# Editing a nanobody against a BppU N-terminal domain-containing protein

The surface that the nanobody covered on its target, a BppU N-terminal domain-containing protein, was built from β-strands and the loops around them. It offered exposed backbone, hydrophobic side chains and several acidic groups. In the starting design, CDR3 ran along the strands, CDR2 lay over a tryptophan, and CDR1 met a neighbouring loop.

Target sequence: MSNFVFKRGDTFNLNLQLVDMDDALQYPANDVRRAIDLTGYTFTSQVKTLDGTAVATLTCAVLNQSTQKGWLNVKSEASTAAWPLGLCQMDIKAVVSGTTQHTETLTFQVIDGVTA

Starting nanobody: EVQLVESGGGLVQPGGSLRLSCAASGRTSSIATMAWYRQAPGKGRELVAGIAYYGFTEYADSVKGRFTISRDNAKNTLYLQMNSLRPEDTAVYYCAANEPKKGRLYLINFGNFEYWGQGTLVTVSS

Backbone model:
């Protein structure tokens, strides 16, 4: 039904948790044991338009895994004022022990703010 | 599947307080995140506050310090305590929930909600 909405020019800063939803774990979806320990992971992230035009490279920072297991901060260090209006998409590329995986793609709407 | 039913809306004077409730039923153990959104007349729907199952919360800047989101996992109920209400808080408030998709590397987030309630009206007016 809805995507999150982002006003360009604002700080783009997301807190995301990586979880393992493999059926083999046989835990409820909201079980804390599904959170992934991010120790040793390397993360990269990009924002693109839906047609694949590059918008931004995001900085990924792993939060304290003993208190916030699976949590990652993903932000734009650069200004977002020039981001294109409309739908954009992002994911996170994770590398650990030579294995590369991508998260699912998040889609969000870029709009203008009212105040200049 | 999950059903969400909001309650607690009403008419309140500026500076007053309300507590919204959202009762979740169905496959509630499948819910990873819940949120309150609101939509004022003529405006888009906006995030008010979100909560992850493990207690991580985020708030819209406009409500920080005034609103508190909380979740009673035993009762499968989401709450929004709204204090110091202002006329600009007048809106229909919606409860939202998300069930993570299958896969090995899923992102818990506050932006992509699958389940929505029907909404509860909050009017802040003298």

Every structure and outcome here reflects a computed picture of the interface rather than an experiment. Residues were numbered sequentially along each chain, without an antibody numbering scheme. In each trial, a script edited the template, meaning the best design up to that point.

## Trial 1: G103→H, N109→F, E114→S

In CDR3, G103 formed backbone hydrogen bonds with target M21 and D22, N109 grazed target L16, E104 and L106, and E114 had no lasting contact. The set was worth a look because it greatly improved predicted binding, and all three edits entered the template.

H103 kept the bond to target M21, lost the one to D22 and rested against T103 and E104. F109 settled among target F4, L16 and L106, while S114 stayed clear of the interface. Binder L105 also gained a backbone bond with target E104. Covering a hydrophobic patch with an aromatic ring plausibly helped, though this trial did not separate the edits.

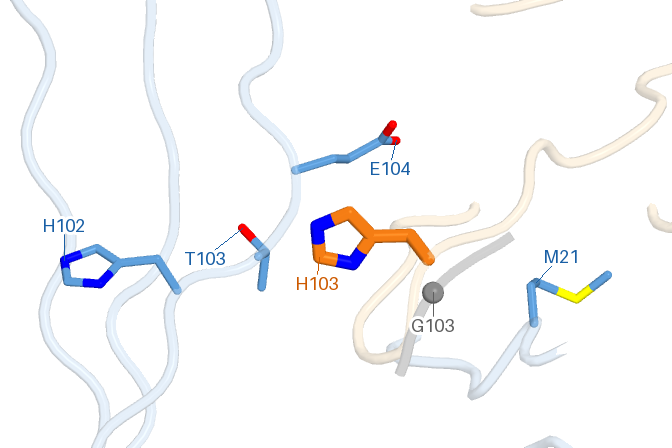
G103→H beside target M21, T103 and E104, with the old residue in gray, the new one in orange and the target in blue. These views use one predicted model apiece and draw its polar contacts as dashes; only those that persist from model to model count as bonds in the text.

## Trial 2: S29→D, Y106→R, F109→L

S29 in CDR1 shared a backbone bond with target A29. In CDR3, Y106 bonded to the backbone of target V19 and lay against V19, M21 and E104, while F109 covered target F4, L16 and L106. With these edits in place, the binder was predicted to fall far short of the template, which was kept.

The variant could not be placed reliably on the target. Losing aromatic cover over hydrophobic residues may have been responsible, but the new charge in CDR1 could also have contributed.

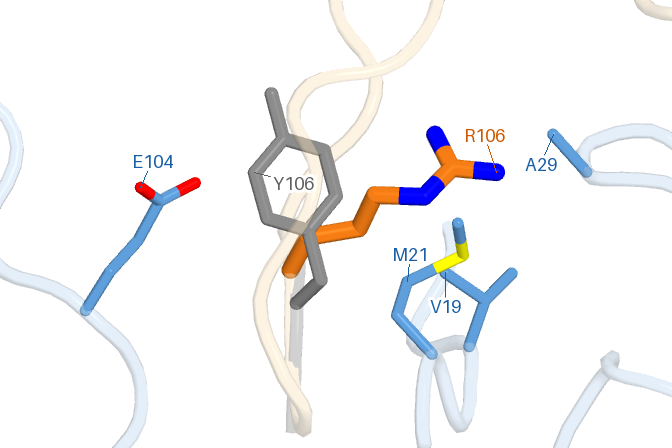
Y106→R with target V19, M21, A29 and E104.

## Trial 3: I31→L, I108→V, G111→D

I31 in CDR1 brushed target A29 and N30. In CDR3, I108 paired with the backbone of target Q17 and leaned on V19, and G111 skimmed target S2, N3 and F4. The consequence of these edits was much weaker predicted binding, and none was retained.

No dependable binding arrangement emerged. Two edits were conservative, so one suspect was the charged aspartate replacing a flexible glycine near the target's N-terminus, although it was not tested alone.

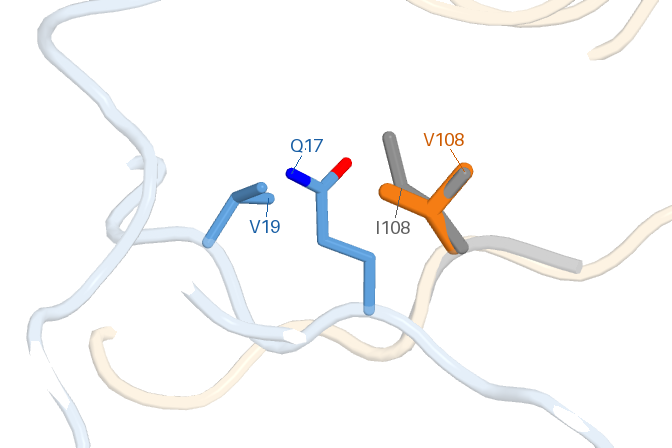
I108→V with target Q17 and V19.

## Trial 4: E58→L

E58 in CDR2 hydrogen-bonded to target N15. The edit deserved a look because it sharply impaired predicted binding, leaving the template unchanged.

L58 found no stable partner, and its side chain could not accept a hydrogen bond. Binder F56 also left target L63, and binder L105 and L107 lost contacts with target E104. The glutamate probably helped set the position of the wider interface.

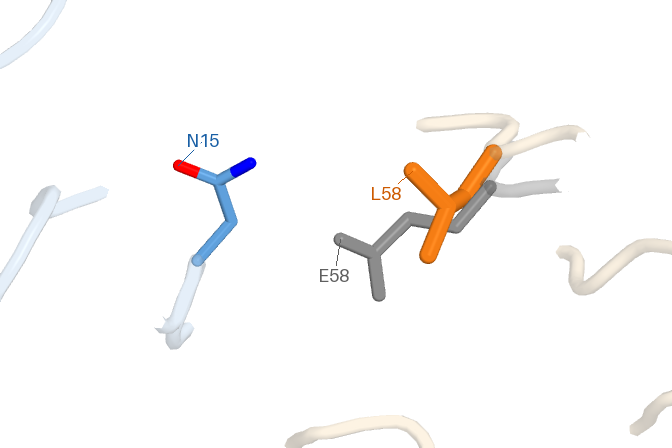
E58→L with target N15.

## Trial 5: F56→G

The ring of F56 in CDR2 sat against target N15, L63, Q68 and W71. With glycine in its place, the modelled binder appeared to underperform the template, so F56 stayed.

G56 only just reached target W71, and binder E58 lost its bond to target N15. Binder Y54 traded target V32 for Q17, V19 and A29, which apparently did not make up for the missing ring.

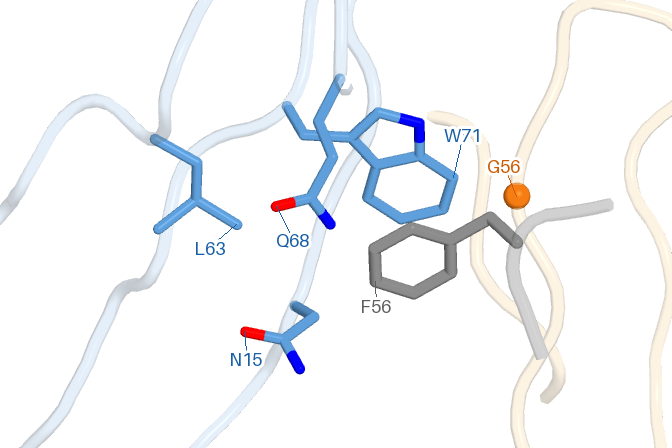
F56→G with target N15, L63, Q68 and W71.

## Trial 6: I108→N

I108 in CDR3 held the backbone of target Q17 through its own backbone, with its side chain on target V19. For this edit, the predicted consequence was better binding, and N108 joined the template.

Asparagine preserved the backbone pairing and exchanged the V19 contact for packing and a further hydrogen bond with target Q17. Binder Y53 also reached target V32. An amide probably suited the neighbouring glutamine better than a purely hydrocarbon side chain did.

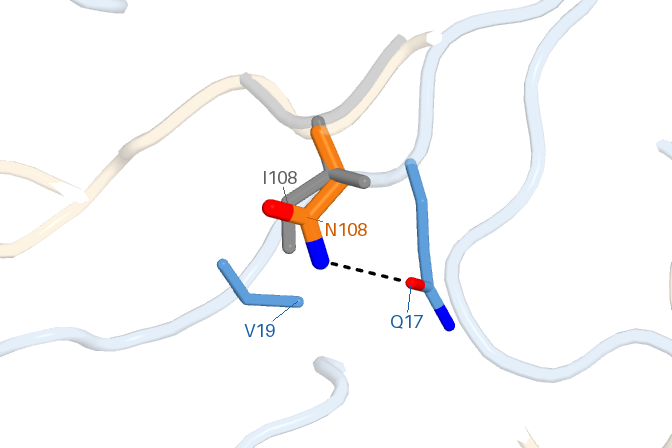
I108→N with target Q17 and V19.

## Trial 7: F110→L

F110 in CDR3 rested on target W71. The edit merited attention because it weakened computed binding, and it was dropped.

L110 made no consistent contact, and binder F56 slipped off target L63, although binder N112 picked up target N3. Leucine likely lacked the reach and flat face needed to meet the tryptophan.

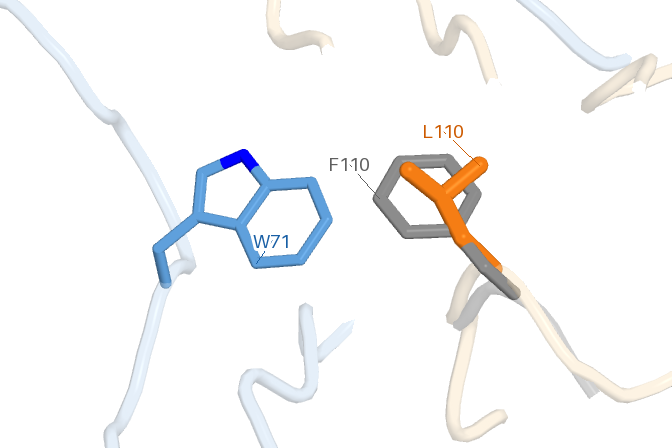
F110→L with target W71.

## Trial 8: A32→Y

The small side chain of A32 in CDR1 touched target A29. Carrying tyrosine there, the binder was expected to bind less well than the template, so alanine remained.

Y32 spread across target V19, M21, A29 and N30, but binder S29 and P100 both lost their hold on target A29. The bulky ring seemed to win its contacts by displacing those of its neighbours.

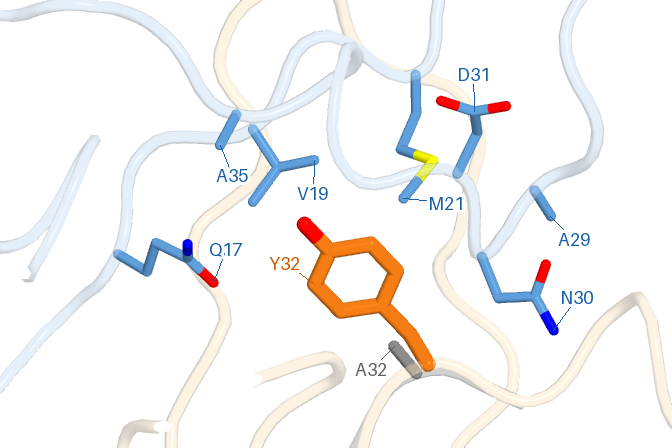
A32→Y with target residues including V19, M21, A29 and N30.

## Trial 9: I31→Q, A32→T, A52→Y

In CDR1, I31 lightly met target A29 and N30, and A32 touched target A29. A52 in CDR2 sat on target W71. The result for this combination was a large fall in predicted binding, and the template stood.

Q31 lay against target N30, T32 lost contact, and Y52 remained on target W71. Despite new hydrogen bonds elsewhere, binder S29, Y53 and F56 parted from target A29, V32 and N15, respectively. Larger residues at the alanine positions may have shifted both loops, but no single edit could be blamed.

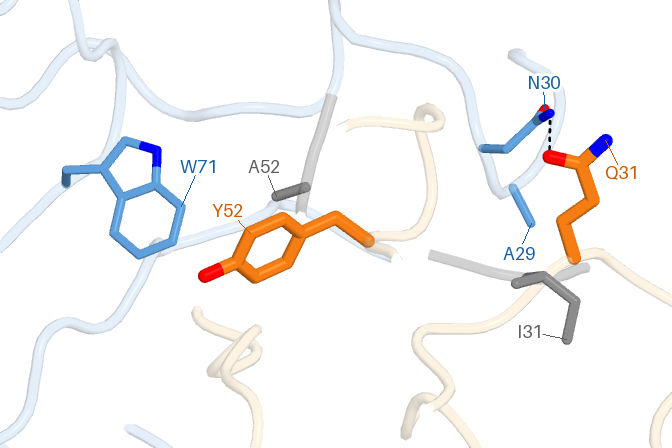
I31→Q and A52→Y with target A29, N30 and W71.

## Trial 10: I31→L, Y53→K, N112→L

Y53 in CDR2 lay against target Q17, N30 and V32. Binder I31 had only glancing contact with target A29 and N30, as did binder N112 with target N3. The set was worth noting because it severely impaired predicted binding, and it was discarded.

The prediction did not settle on a trustworthy complex. Of the three residues, Y53 had been the most engaged, so replacing its ring with a flexible, charged chain was a plausible but unproven cause.

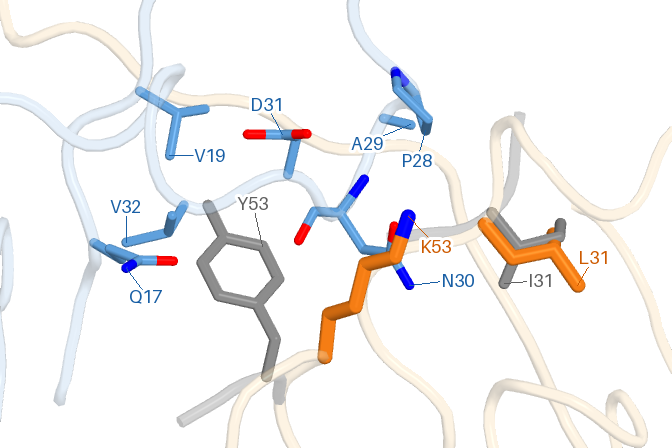
Y53→K and I31→L, laid onto the earlier design's pose, with target Q17, A29, N30 and V32.

## Trial 11: L107→A

L107 in CDR3 nestled among target L16, L18, T103, E104 and L106, and its backbone bonded to E104. With alanine in place, the binder was predicted to roughly match the template, which kept L107.

A107 touched only target L16, while binder L105 gained target L18 and H102, and binder I31 bonded to target N30. These adjustments may have compensated, but the leucine's extensive contacts had suggested a cost that did not appear.

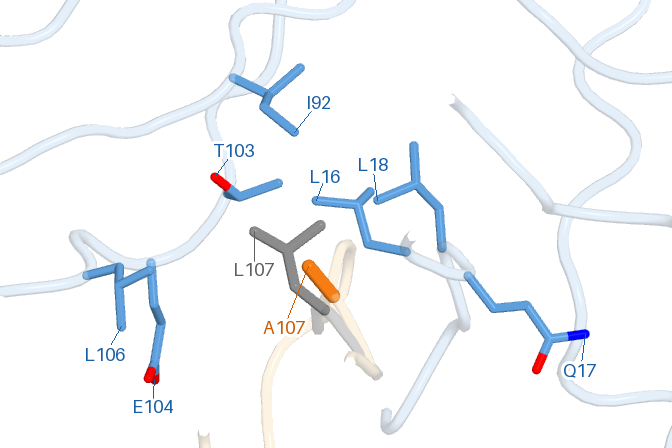
L107→A with target L16, L18, T103, E104 and L106.

## Trial 12: Y54→Q, K102→P, G111→F

Y54 in CDR2 leaned on target V32. In CDR3, K102 formed a salt bridge with target D23, and G111 grazed target N3 and F4. The computed consequence of these edits was far poorer binding, and the set was not adopted.

Q54 lost contact, P102 touched target D23, and F111 met target F4. Binder N112 engaged target S2 and N3, while binder L105 and L107 lost their bonds to target E104. This suggested an unfavourable shift of CDR3, without showing which edit caused it.

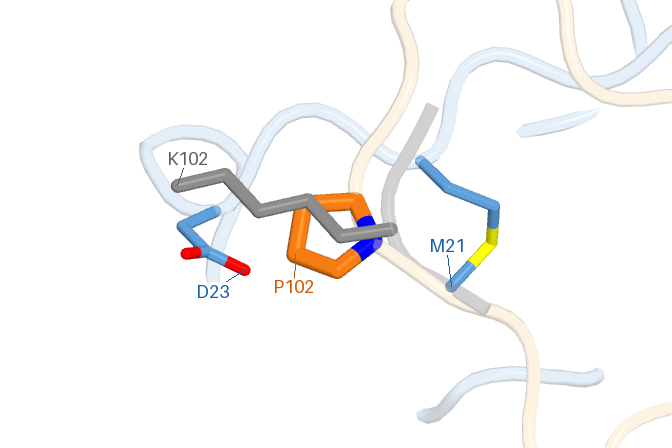
K102→P with target M21 and D23.

## Trial 13: K102→P

This time binder K102, which both packed against target D23 and paired with its charge, was changed alone. The edit was worth a look because it improved predicted binding, and it was carried forward.

P102 stayed against target D23 without the salt bridge. Binder I31 gained a bond to target N30 and binder Y54 reached target D31, though binder A32 and Y53 lost some packing. Proline may have stiffened CDR3 in a suitable shape. The loss in trial 12 therefore probably involved Y54→Q, G111→F or both.

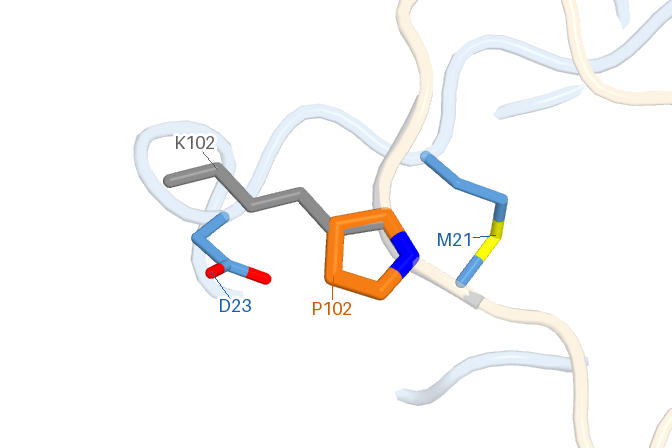
K102→P beside target M21 and D23.

## Trial 14: F109→Y

F109 in CDR3 covered target F4, L16 and L106. With tyrosine there, predicted binding appeared about level with the template, and F109 was retained.

Y109 kept target L16 and L106 but lost F4. The shared aromatic ring likely did most of the work, with the hydroxyl adding no evident benefit.

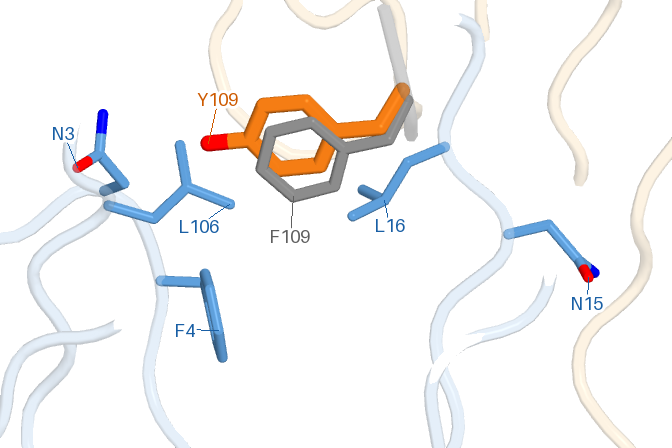
F109→Y with target F4, L16 and L106.

## Trial 15: H103→G

H103 in CDR3 bonded to the backbone of target M21 and lay on target T103 and E104. The consequence of reverting it was weaker predicted binding, so histidine stayed.

G103 preserved the backbone bond but lost the packing, and no other contacts changed. This supported a contribution from histidine in trial 1, probably through its ring contacts or a less flexible backbone.

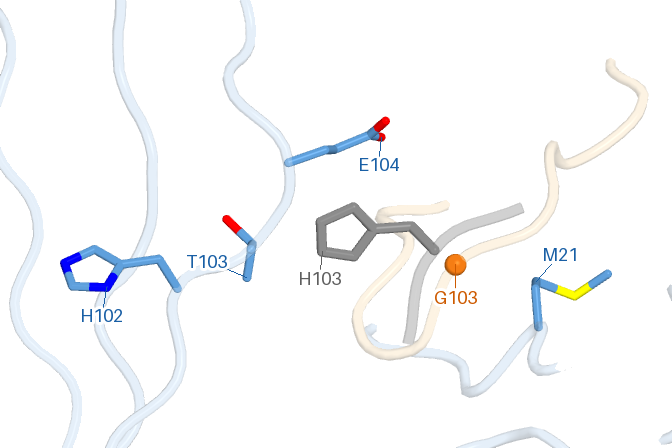
H103→G with target M21, T103 and E104.

## Trial 16: N108→P

N108 in CDR3 bonded to target Q17 through both backbone and side chain, and in this template also touched target V19. The edit deserved attention because it greatly reduced predicted binding, and it was rejected.

No reliable placement was found for the variant. Proline has no backbone NH and fits poorly within paired strands, so it likely broke the pairing that both isoleucine and asparagine had allowed.

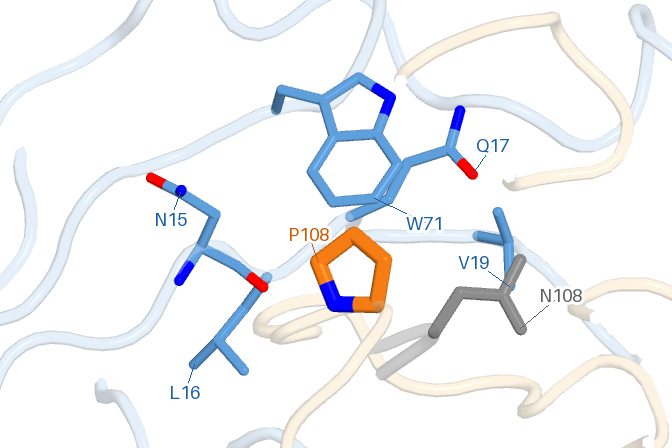
N108→P, laid onto the earlier design's pose, with target L16, Q17 and V19.

## Trial 17: H103→G, F109→R, N112→D

In CDR3, H103 contacted target M21, T103 and E104, F109 covered target F4, L16 and L106, and N112 brushed target N3. With these edits in place, the binder was predicted to trail the template by a wide margin, and none was kept.

G103 made only backbone bonds, and D112 remained marginal. R109 stayed on target L16 and L106 and formed a salt bridge with E104, but lost F4. Binder L105 lost its backbone bond with target E104. The reversion had already been unfavourable alone, and placing a charge on the hydrophobic patch may have added to the cost.

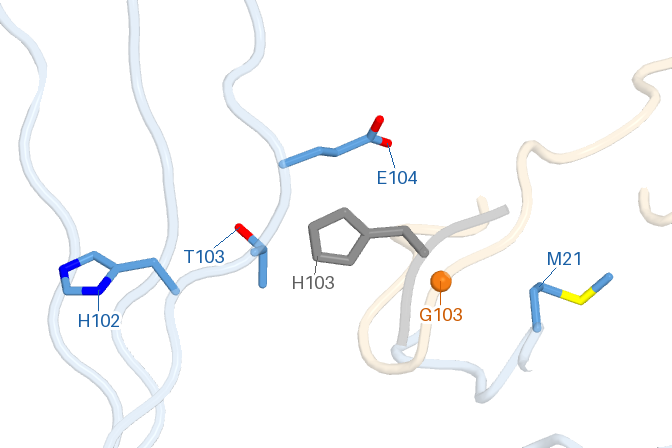
H103→G beside target M21, H102, T103 and E104.

## The final design: K102→P, G103→H, I108→N, N109→F, E114→S

The best design came from trial 13. Its interface was modelled with confidence, and it was predicted to bind far better than the starting nanobody.

Final sequence: EVQLVESGGGLVQPGGSLRLSCAASGRTSSIATMAWYRQAPGKGRELVAGIAYYGFTEYADSVKGRFTISRDNAKNTLYLQMNSLRPEDTAVYYCAANEPKPHRLYLNFFGNFSYWGQGTLVTVSS

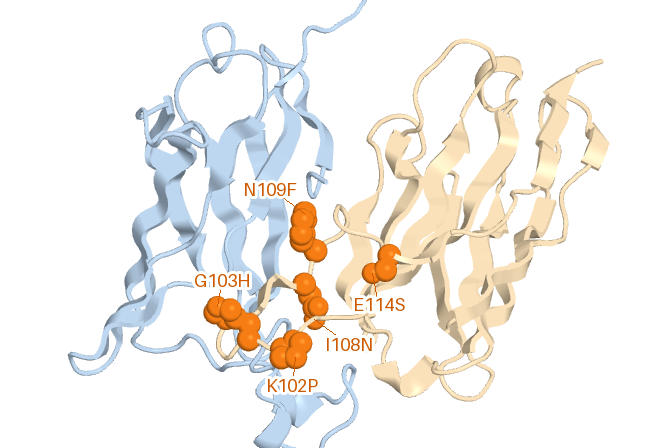
The whole final complex, with the target in pale blue, the binder in pale orange and side chains that differ from the start as orange spheres.

## What this target wanted from a binder

The predictions favoured a CDR3 whose backbone paired with target Q17, V19, M21 and E104. Along that loop, they preferred proline at 102, histidine over glycine at 103, and asparagine at 108. Either phenylalanine or tyrosine served at binder position 109, over target L16 and L106. Binder Y106 lay on target V19 and M21 but was never changed alone, and binder L107 tolerated alanine.

Around target W71 and N15, the predictions favoured aromatic rings at binder positions 56 and 110 and a hydrogen-bonding glutamate at 58. In CDR1, alanine suited position 32 better than bulky tyrosine.

They disfavoured proline at binder position 108, removal of the rings around target W71, and loss of the polar partner for target N15. Combinations that introduced charged residues also fared poorly, though those effects were not isolated. Added contacts did not reliably improve predicted binding when they displaced existing backbone bonds.